# Fitting a nanobody to a surface of mixed chemistry

A protein surface that mixes charged and oily side chains poses an awkward problem. Covering the oily parts is favorable, but it can strip water from nearby charges, which then need new partners. Ribonuclease P protein component 4, from unclassified Candidatus Micrarchaeota, presented such a site: a helix bearing both glutamates and aliphatic residues, beside loops and strands with lysines and aromatic rings.

The target sequence was: MKRGNQPGSDEIARGRVERLLELAVETYGRDPELAGKYVARARKIAQKHRFSISSKLYCKKCGVPRIPGRTVRVRIKSQTLLYTCLSCNNVKKYSYSSKKTKG

The starting binder was a 125-residue nanobody: QVQLQESGGGLVQPGGSLRLSCAASGFPPDLLSMGWFRQAPGKEREFVAASIADGFFTNYADSVKGRFTISTDNAKNTVYLQMNSLNSGDTAVYYCAAGLIFSRGRYRADDYDYWGQGTQVTVSS

The two are predicted to dock like this:
Amino acid sequence: MKRGNQPGSDEIARGRVERLLELAVETYGRDPELAGKYVARARKIAQKHRFSISSKLYCKKCGVPRIPGRTVRVRIKSQTLLYTCLSCNNVKKYSYSSKKTKG
Amino acid sequence: QVQLQESGGGLVQPGGSLRLSCAASGFPPDLLSMGWFRQAPGKEREFVAASIADGFFTNYADSVKGRFTISTDNAKNTVYLQMNSLNSGDTAVYYCAAGLIFSRGRYRADDYDYWGQGTQVTVSS
Repeated sequence: MKRGNQPGSDEIARGRVERLLELAVETYGRDPELAGKYVARARKIAQKHRFSISSKLYCKKCGVPRIPGRTVRVRIKSQTLLYTCLSCNNVKKYSYSSKKTKG
Repeated sequence: QVQLQESGGGLVQPGGSLRLSCAASGFPPDLLSMGWFRQAPGKEREFVAASIADGFFTNYADSVKGRFTISTDNAKNTVYLQMNSLNSGDTAVYYCAAGLIFSRGRYRADDYDYWGQGTQVTVSS
């Protein structure tokens, strides 16, 4: 059974993932376990539809949604963004350019 | 100290196109959303478009959907707004904004932490 990469099908799945990640952020303060379940559900949908959720939105190691100042600390070191999970201390790195192109 | 610099505004005829650019510089370690707002004379600033998590999600105001396209150059922290089929209702100062996402009011101006100076777009014959 082949599922084509129809924009509408993938767009619907991405919308569901976006909503679940929003719910995870909204829920984290009162029920962190439920917030983690929303992230896990979003990941299952993305896997089924063969796309990956950006690791800027959740910690891949422990599954918490990334909330700056609460569950993630973001720092710049050299040419690298460092995302440190405040729940499990896992560090994720991204390339970053901060060249001043406006003066 | 994040600095946002818009460019690409100007005068254009109805039906025409413009491409706006916004480059961020400084230390934007918390920037999960970059986007565009606009303000016409006598009106409140309104949401136009946003790119979330380096383009993983894109969102548009209903009034521009299908006509405007947001895109990003993630290596330069730059966001673009391609504006097609412009009409007089699009006349406004366009502001680049950057901030956090996935909380209540993620597309409200109050939820964006960094703003550019604005670039004027005028649609007139």

Residues are numbered sequentially along each chain, without an antibody numbering scheme. A script made each design by substituting residues in the incumbent, the best design up to that point. All structures and outcomes were computed, and none was measured in an experiment.

## CDR2 and its charged neighbors

The first design made the substitution N59->K in CDR2, the second of the nanobody's three binding loops. The asparagine had formed a hydrogen bond with target E18. The predicted effect was that binding got neither stronger nor weaker, so the starting design remained the incumbent. The lysine only grazed target E22, while the binder shifted and brought its F27 against target L81. That gain may have offset the lost hydrogen bond.

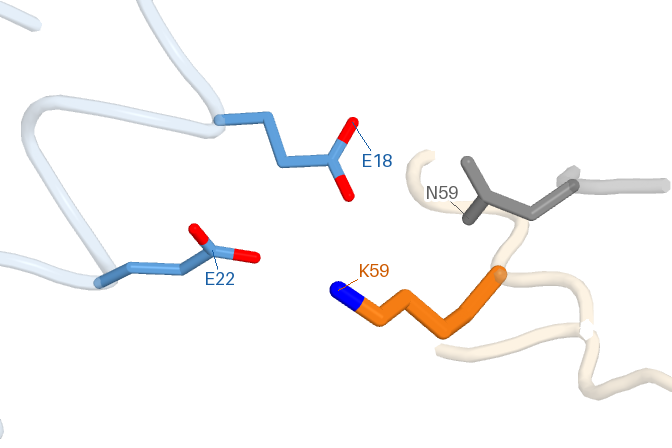
The binder's N59->K is shown with target E18 and E22, with the old side chain in gray, the new one in orange and target residues in blue. These views use one predicted model apiece and draw its polar contacts as dashes; the discussion ignores those that don't recur across predictions.

D54->Y replaced a CDR2 aspartate that lay against target K56 and formed a salt bridge with it. Predicted binding deteriorated, and the substitution was dropped. The variant could not be placed reliably on the target, but a neutral ring would presumably be a poorer partner for lysine than a carboxylate.

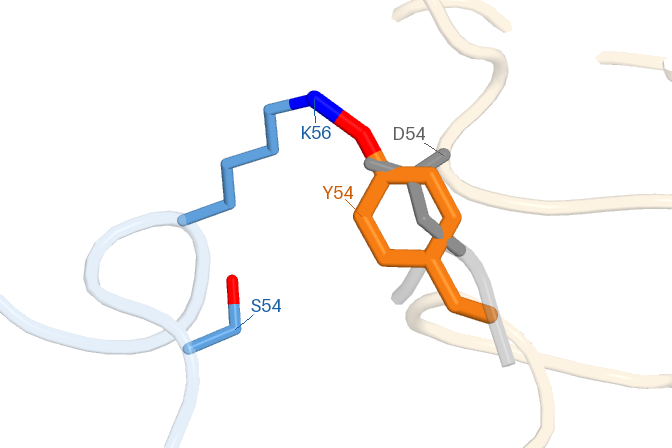
D54->Y is shown with target S54 and K56.

D54->E lengthened that same partner of target K56 by one methylene group. This left predicted affinity about as it was, and the incumbent stayed. The binding geometry was again uncertain, so the salt bridge could not be confirmed. Still, the contrast with tyrosine suggested that negative charge mattered more than exact reach.

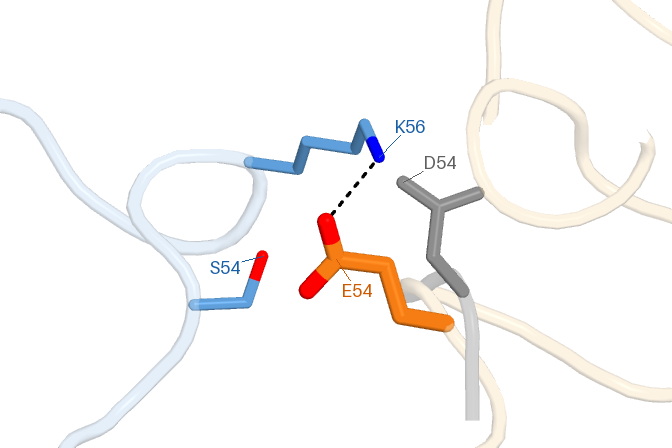
D54->E is shown with target S54 and K56.

## CDR3 and CDR2 along the target's helix and loop

The next design combined I101->K and S103->G in CDR3. The isoleucine had no steady target contact, and the serine only brushed target V25. This variant was expected to bind more tightly than the incumbent, and it took over. Binder K101 found no steady partner either, and G103 just reached target E22. However, the binder moved: its D30 met target V74 and its F56 gained a backbone hydrogen bond to target R14, while its P28 left target Y96. The benefit may have come from this repositioning, and neither substitution could be credited alone.

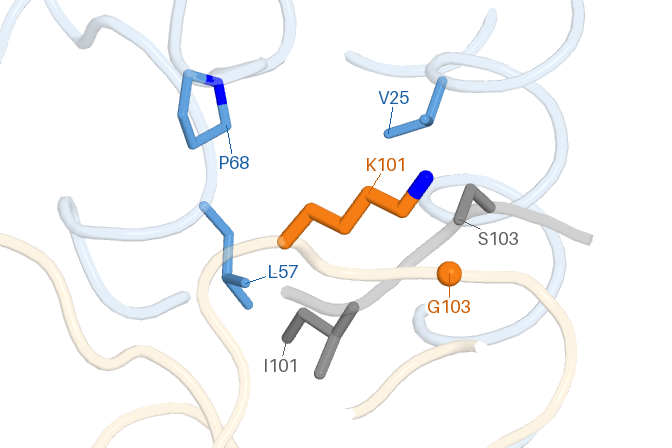
I101->K and S103->G are shown with target V25, L57 and P68.

F56->Y added a hydroxyl to a CDR2 residue that, besides its backbone bond to target R14, nestled against target F51, S52, I53, S54 and L57. Were it adopted, the target would be held far more weakly, according to the prediction, so phenylalanine stayed. No dependable pose emerged. A closely surrounded ring may have had no room for a hydroxyl, or no partner to repay its removal from water.

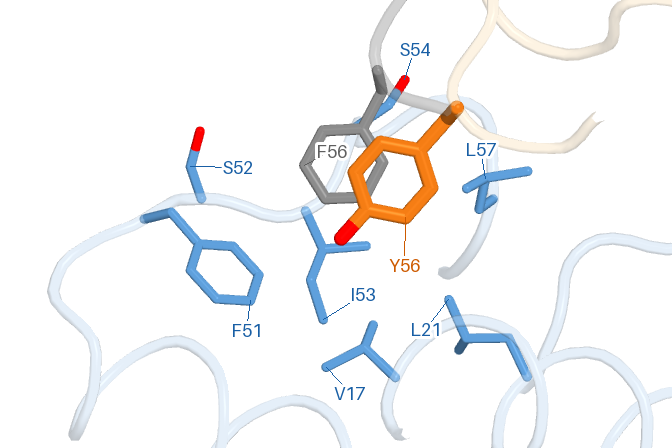
F56->Y is shown with target V17, L21, F51, S52, I53, S54 and L57.

D54->S and R104->S changed both loops together. Binder D54 had formed a salt bridge with target K56, and binder R104 had leaned on target E26 and paired with its charge. The predicted effect was much weaker binding, and the pair was discarded. The complex could not be modelled with confidence. Serine could have replaced neither salt bridge, a plausible cause, though the cost could not be divided between the substitutions.

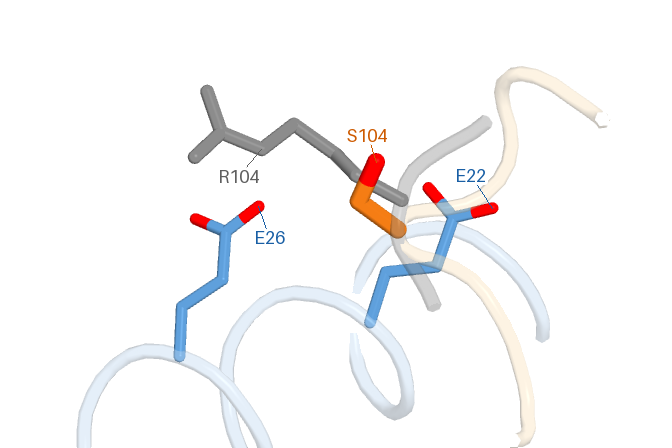
R104->S is shown with target E22 and E26, with the variant laid onto the earlier design's pose.

F102->Y altered a CDR3 ring that rested on target E18, L21, E22 and L57. Computed binding declined, and the incumbent was kept. The new ring's position was uncertain, but a polar tip may have been unwelcome so near the target's leucines.

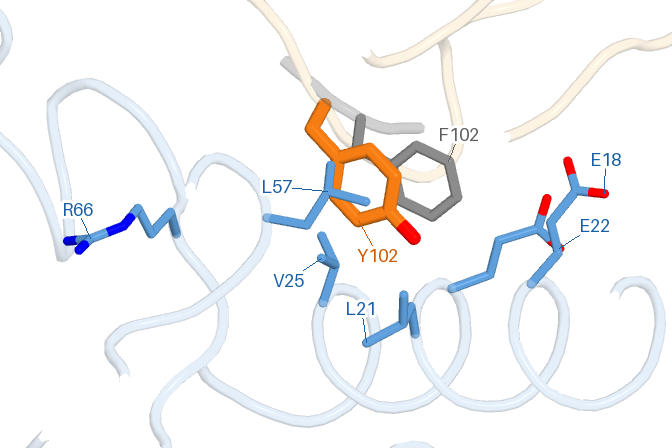
F102->Y is shown with target E18, L21, E22, V25, L57 and R66.

A53->G removed a CDR2 methyl group that sat against target L57. This greatly weakened predicted affinity, and alanine was retained. With no trustworthy pose, the reason could only be inferred: glycine gives up a hydrophobic contact and also loosens the backbone, which may have unsettled the loop carrying binder D54 and F56.

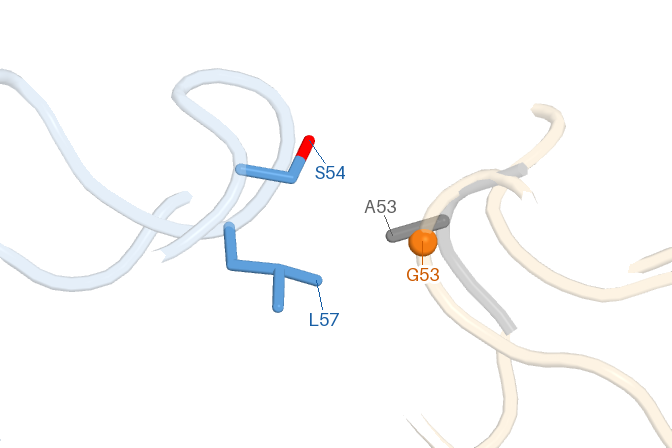
A53->G is shown with target S54 and L57.

G103->R put a long, positive side chain where the binder's glycine had only skimmed target E22. The variant was expected to bind less tightly than the incumbent and was set aside. It had no reliable pose. Although the target helix was acidic, another arginine near binder R104 and R106 may have crowded the loop or concentrated too much like charge.

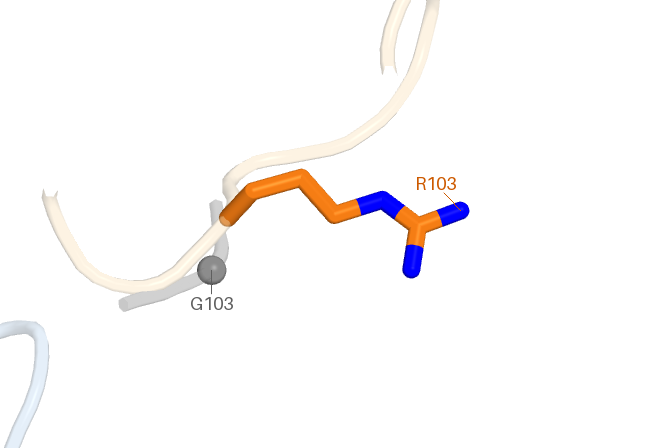
G103->R is shown with no target residue close enough to be drawn.

G103->P exchanged the same glycine, with its faint touch on target E22, for a rigid ring. Had it been adopted, the target would have been held about equally tightly in the model, so the incumbent stood. Proline also just grazed target E22, while binder G105 gained a backbone hydrogen bond to that glutamate and binder Y107 a hydrogen bond to target E18. These brought no clear net benefit. The position apparently tolerated a compact residue and did not need glycine's flexibility.

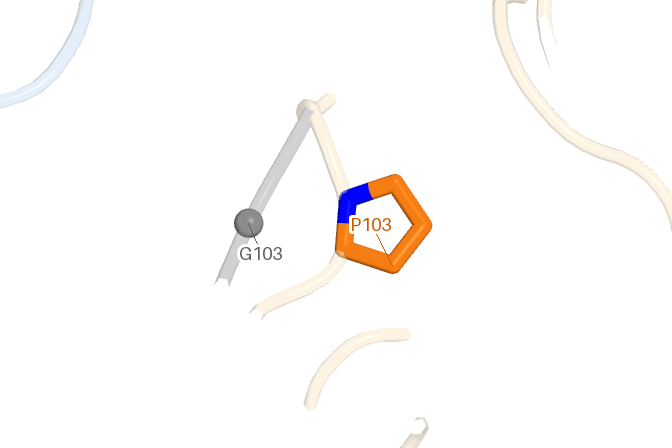
G103->P is shown with the old binder laid onto the new pose and no target residue near enough to draw.

## The end of CDR1 and the middle of CDR2

S33->I replaced a CDR1 serine that had no steady contact with the target. The predicted effect was much stronger binding, and this design became the incumbent, carrying I101->K and S103->G with it. Isoleucine made no steady target contact either, but the pose changed. Binder D30 left target V74, settled against target L81 and formed a salt bridge with target K56, while binder F102 lost its contact with target E18. The branched, hydrophobic side chain may have altered packing within the nanobody and so changed how its loops were presented.

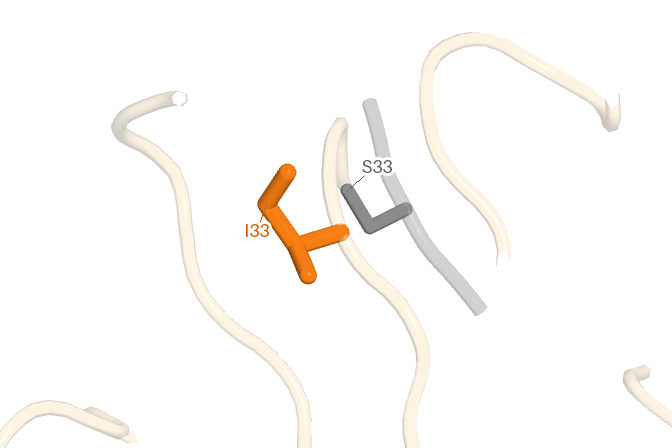
S33->I is shown with no target residue close enough to be drawn.

I52->F and D54->W brought two aromatic residues into CDR2. The isoleucine had lightly touched target L57, and the aspartate still formed its salt bridge with target K56. Modelled binding deteriorated sharply, and neither was kept. No clear pose was found. Losing the acid fitted the earlier results at binder position 54, although added bulk at either position could also have contributed.

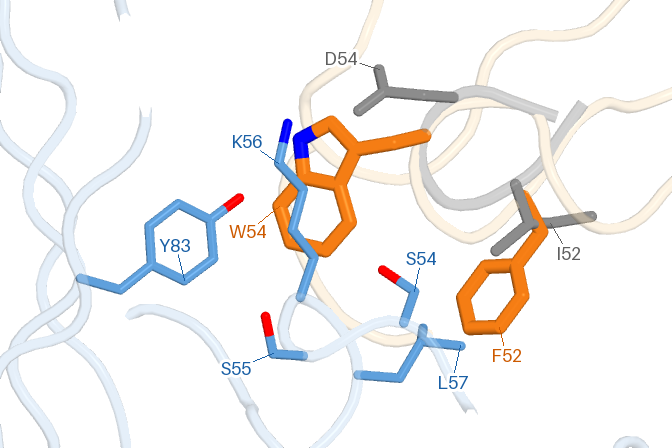
I52->F and D54->W are shown with target S54, S55, K56, L57 and Y83, with the variant laid onto the earlier design's pose.

F56->L came together with L100->P in CDR3. The phenylalanine had a backbone hydrogen bond to target R14 and lay against target F51 through S54 and L57, while the leucine scarcely reached target P68. The pair greatly weakened computed affinity and was rejected. Binder L56 kept only target F51, and P100 had no steady partner. Binder A53 and F57 both lost target L57, and binder D54 lost its salt bridge, although binder F27 gained target Y96 and F57 gained target R14. Much of CDR2's grip thus seemed to depend on the ring, but an effect of the proline could not be excluded.

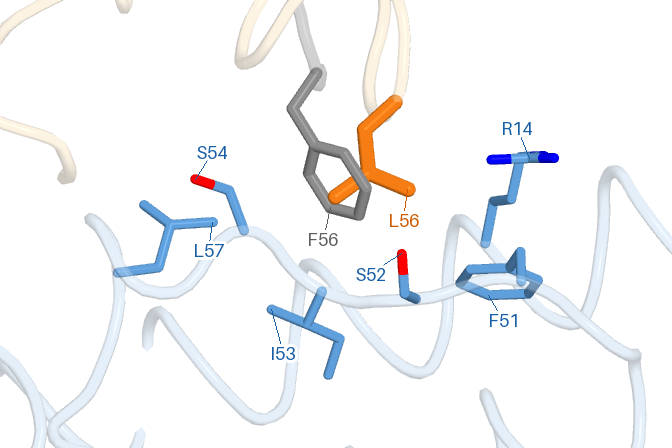
F56->L is shown with target R14, F51, S52, I53, S54 and L57.

## The loops around target K56, L57 and P68

D111->F swapped a CDR3 aspartate with no steady target contact for an aromatic residue. The variant was expected to bind more tightly than the incumbent, which it replaced. The phenylalanine had no steady partner on the target either, but binder K101 now rested on target P68. An indirect change in the shape of CDR3 was possible, though the contacts did not establish the cause.

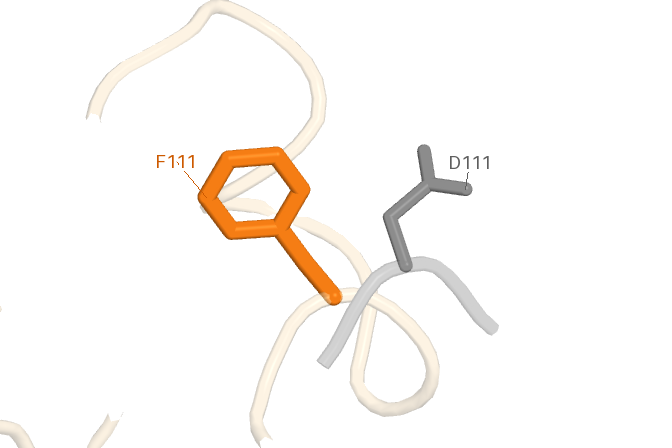
D111->F is shown with no target residue near enough to draw.

L32->F enlarged a CDR1 side chain that lay against target K56 and L57. Were it adopted, the target was predicted to be held far more weakly, so leucine stayed. The ring still met target K56 but touched target P68 in place of L57. The branched leucine probably fitted beside target L57 in a way that a larger, flat ring could not.

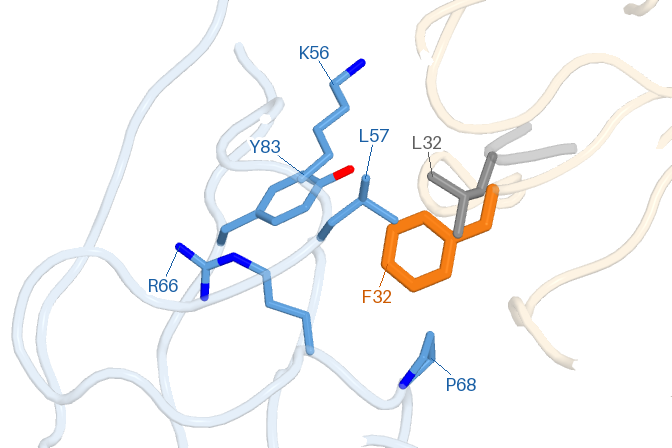
L32->F is shown with target K56, L57, R66, P68 and Y83.

F102->Y was then made in the current incumbent, where the phenylalanine contacted target L21, E22 and L57. The predicted effect was weaker binding, as before, and it was not kept. This time the tyrosine could be placed: it preserved those contacts and added a hydrogen bond to the backbone of target E18. That bond may not have repaid the cost of taking the hydroxyl out of water.

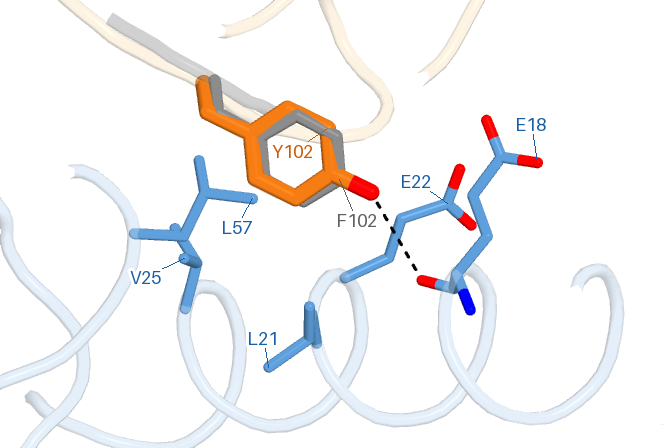
F102->Y is shown with target E18, L21, E22, V25 and L57.

D54->N and Y107->H changed the binder aspartate paired with target K56 and a CDR3 tyrosine in marginal contact with target E18. Predicted binding deteriorated, and the incumbent remained. The asparagine only brushed target K56, and the histidine had no steady contact. Because asparagine resembles aspartate in size but lacks its charge, the lost salt bridge was a likely cause, although the histidine's share was unknown.

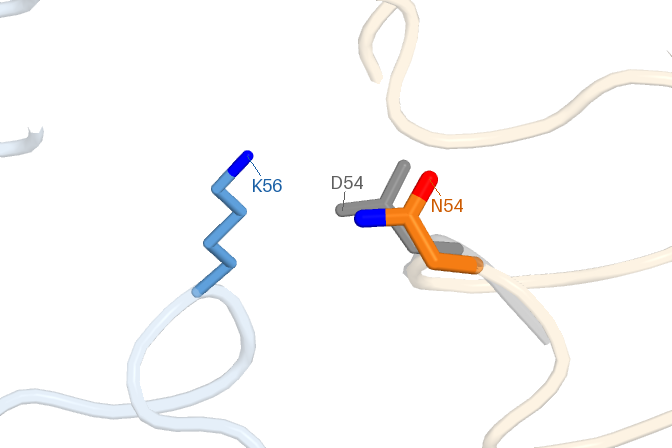
D54->N is shown with target K56.

## The whole interface

The best design overall carried S33->I, I101->K, S103->G and D111->F. It was predicted to bind far better than the starting nanobody, and its interface was modelled with confidence.

Its sequence was: QVQLQESGGGLVQPGGSLRLSCAASGFPPDLLIMGWFRQAPGKEREFVAASIADGFFTNYADSVKGRFTISTDNAKNTVYLQMNSLNSGDTAVYYCAAGLKFGRGRYRADFYDYWGQGTQVTVSS

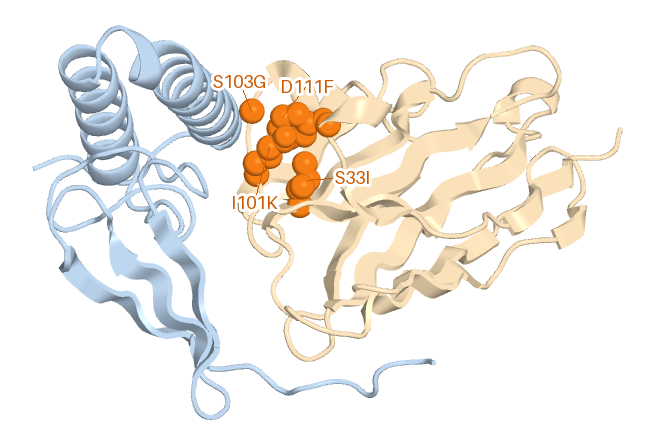
The final complex is shown with the target in pale blue, the binder in pale orange and the side chains that differ from the start as orange spheres.

The predictions favored a closely fitted hydrophobic center, with binder L32, A53, F56, F57 and F102 gathered around target L57, and the last two also covering target L21. Where tested, the preferences were specific: leucine over phenylalanine at binder position 32, alanine over glycine at 53, and phenylalanine over tyrosine at 56 and 102.

Around that center, they favored complementary charges, most clearly an acid at binder position 54 facing target K56. In the final model, binder D30 also paired with that lysine and hydrogen-bonded to target Y83. Along the helix, binder R104 paired with target E26, and binder R106 with target E18 and E22, while binder F27 and P29 covered target I76 on a strand. Apart from binder D54, these supporting residues were never substituted on their own.

For this target, the predictions argued against adding hydroxyls to the central rings, resizing the side chains fitted against target L57, neutralizing binder position 54 or placing arginine at 103. They favored keeping the hydrophobic center and its salt bridges intact, and seeking gains at loop positions with little direct contact, where a substitution may help the other residues sit better.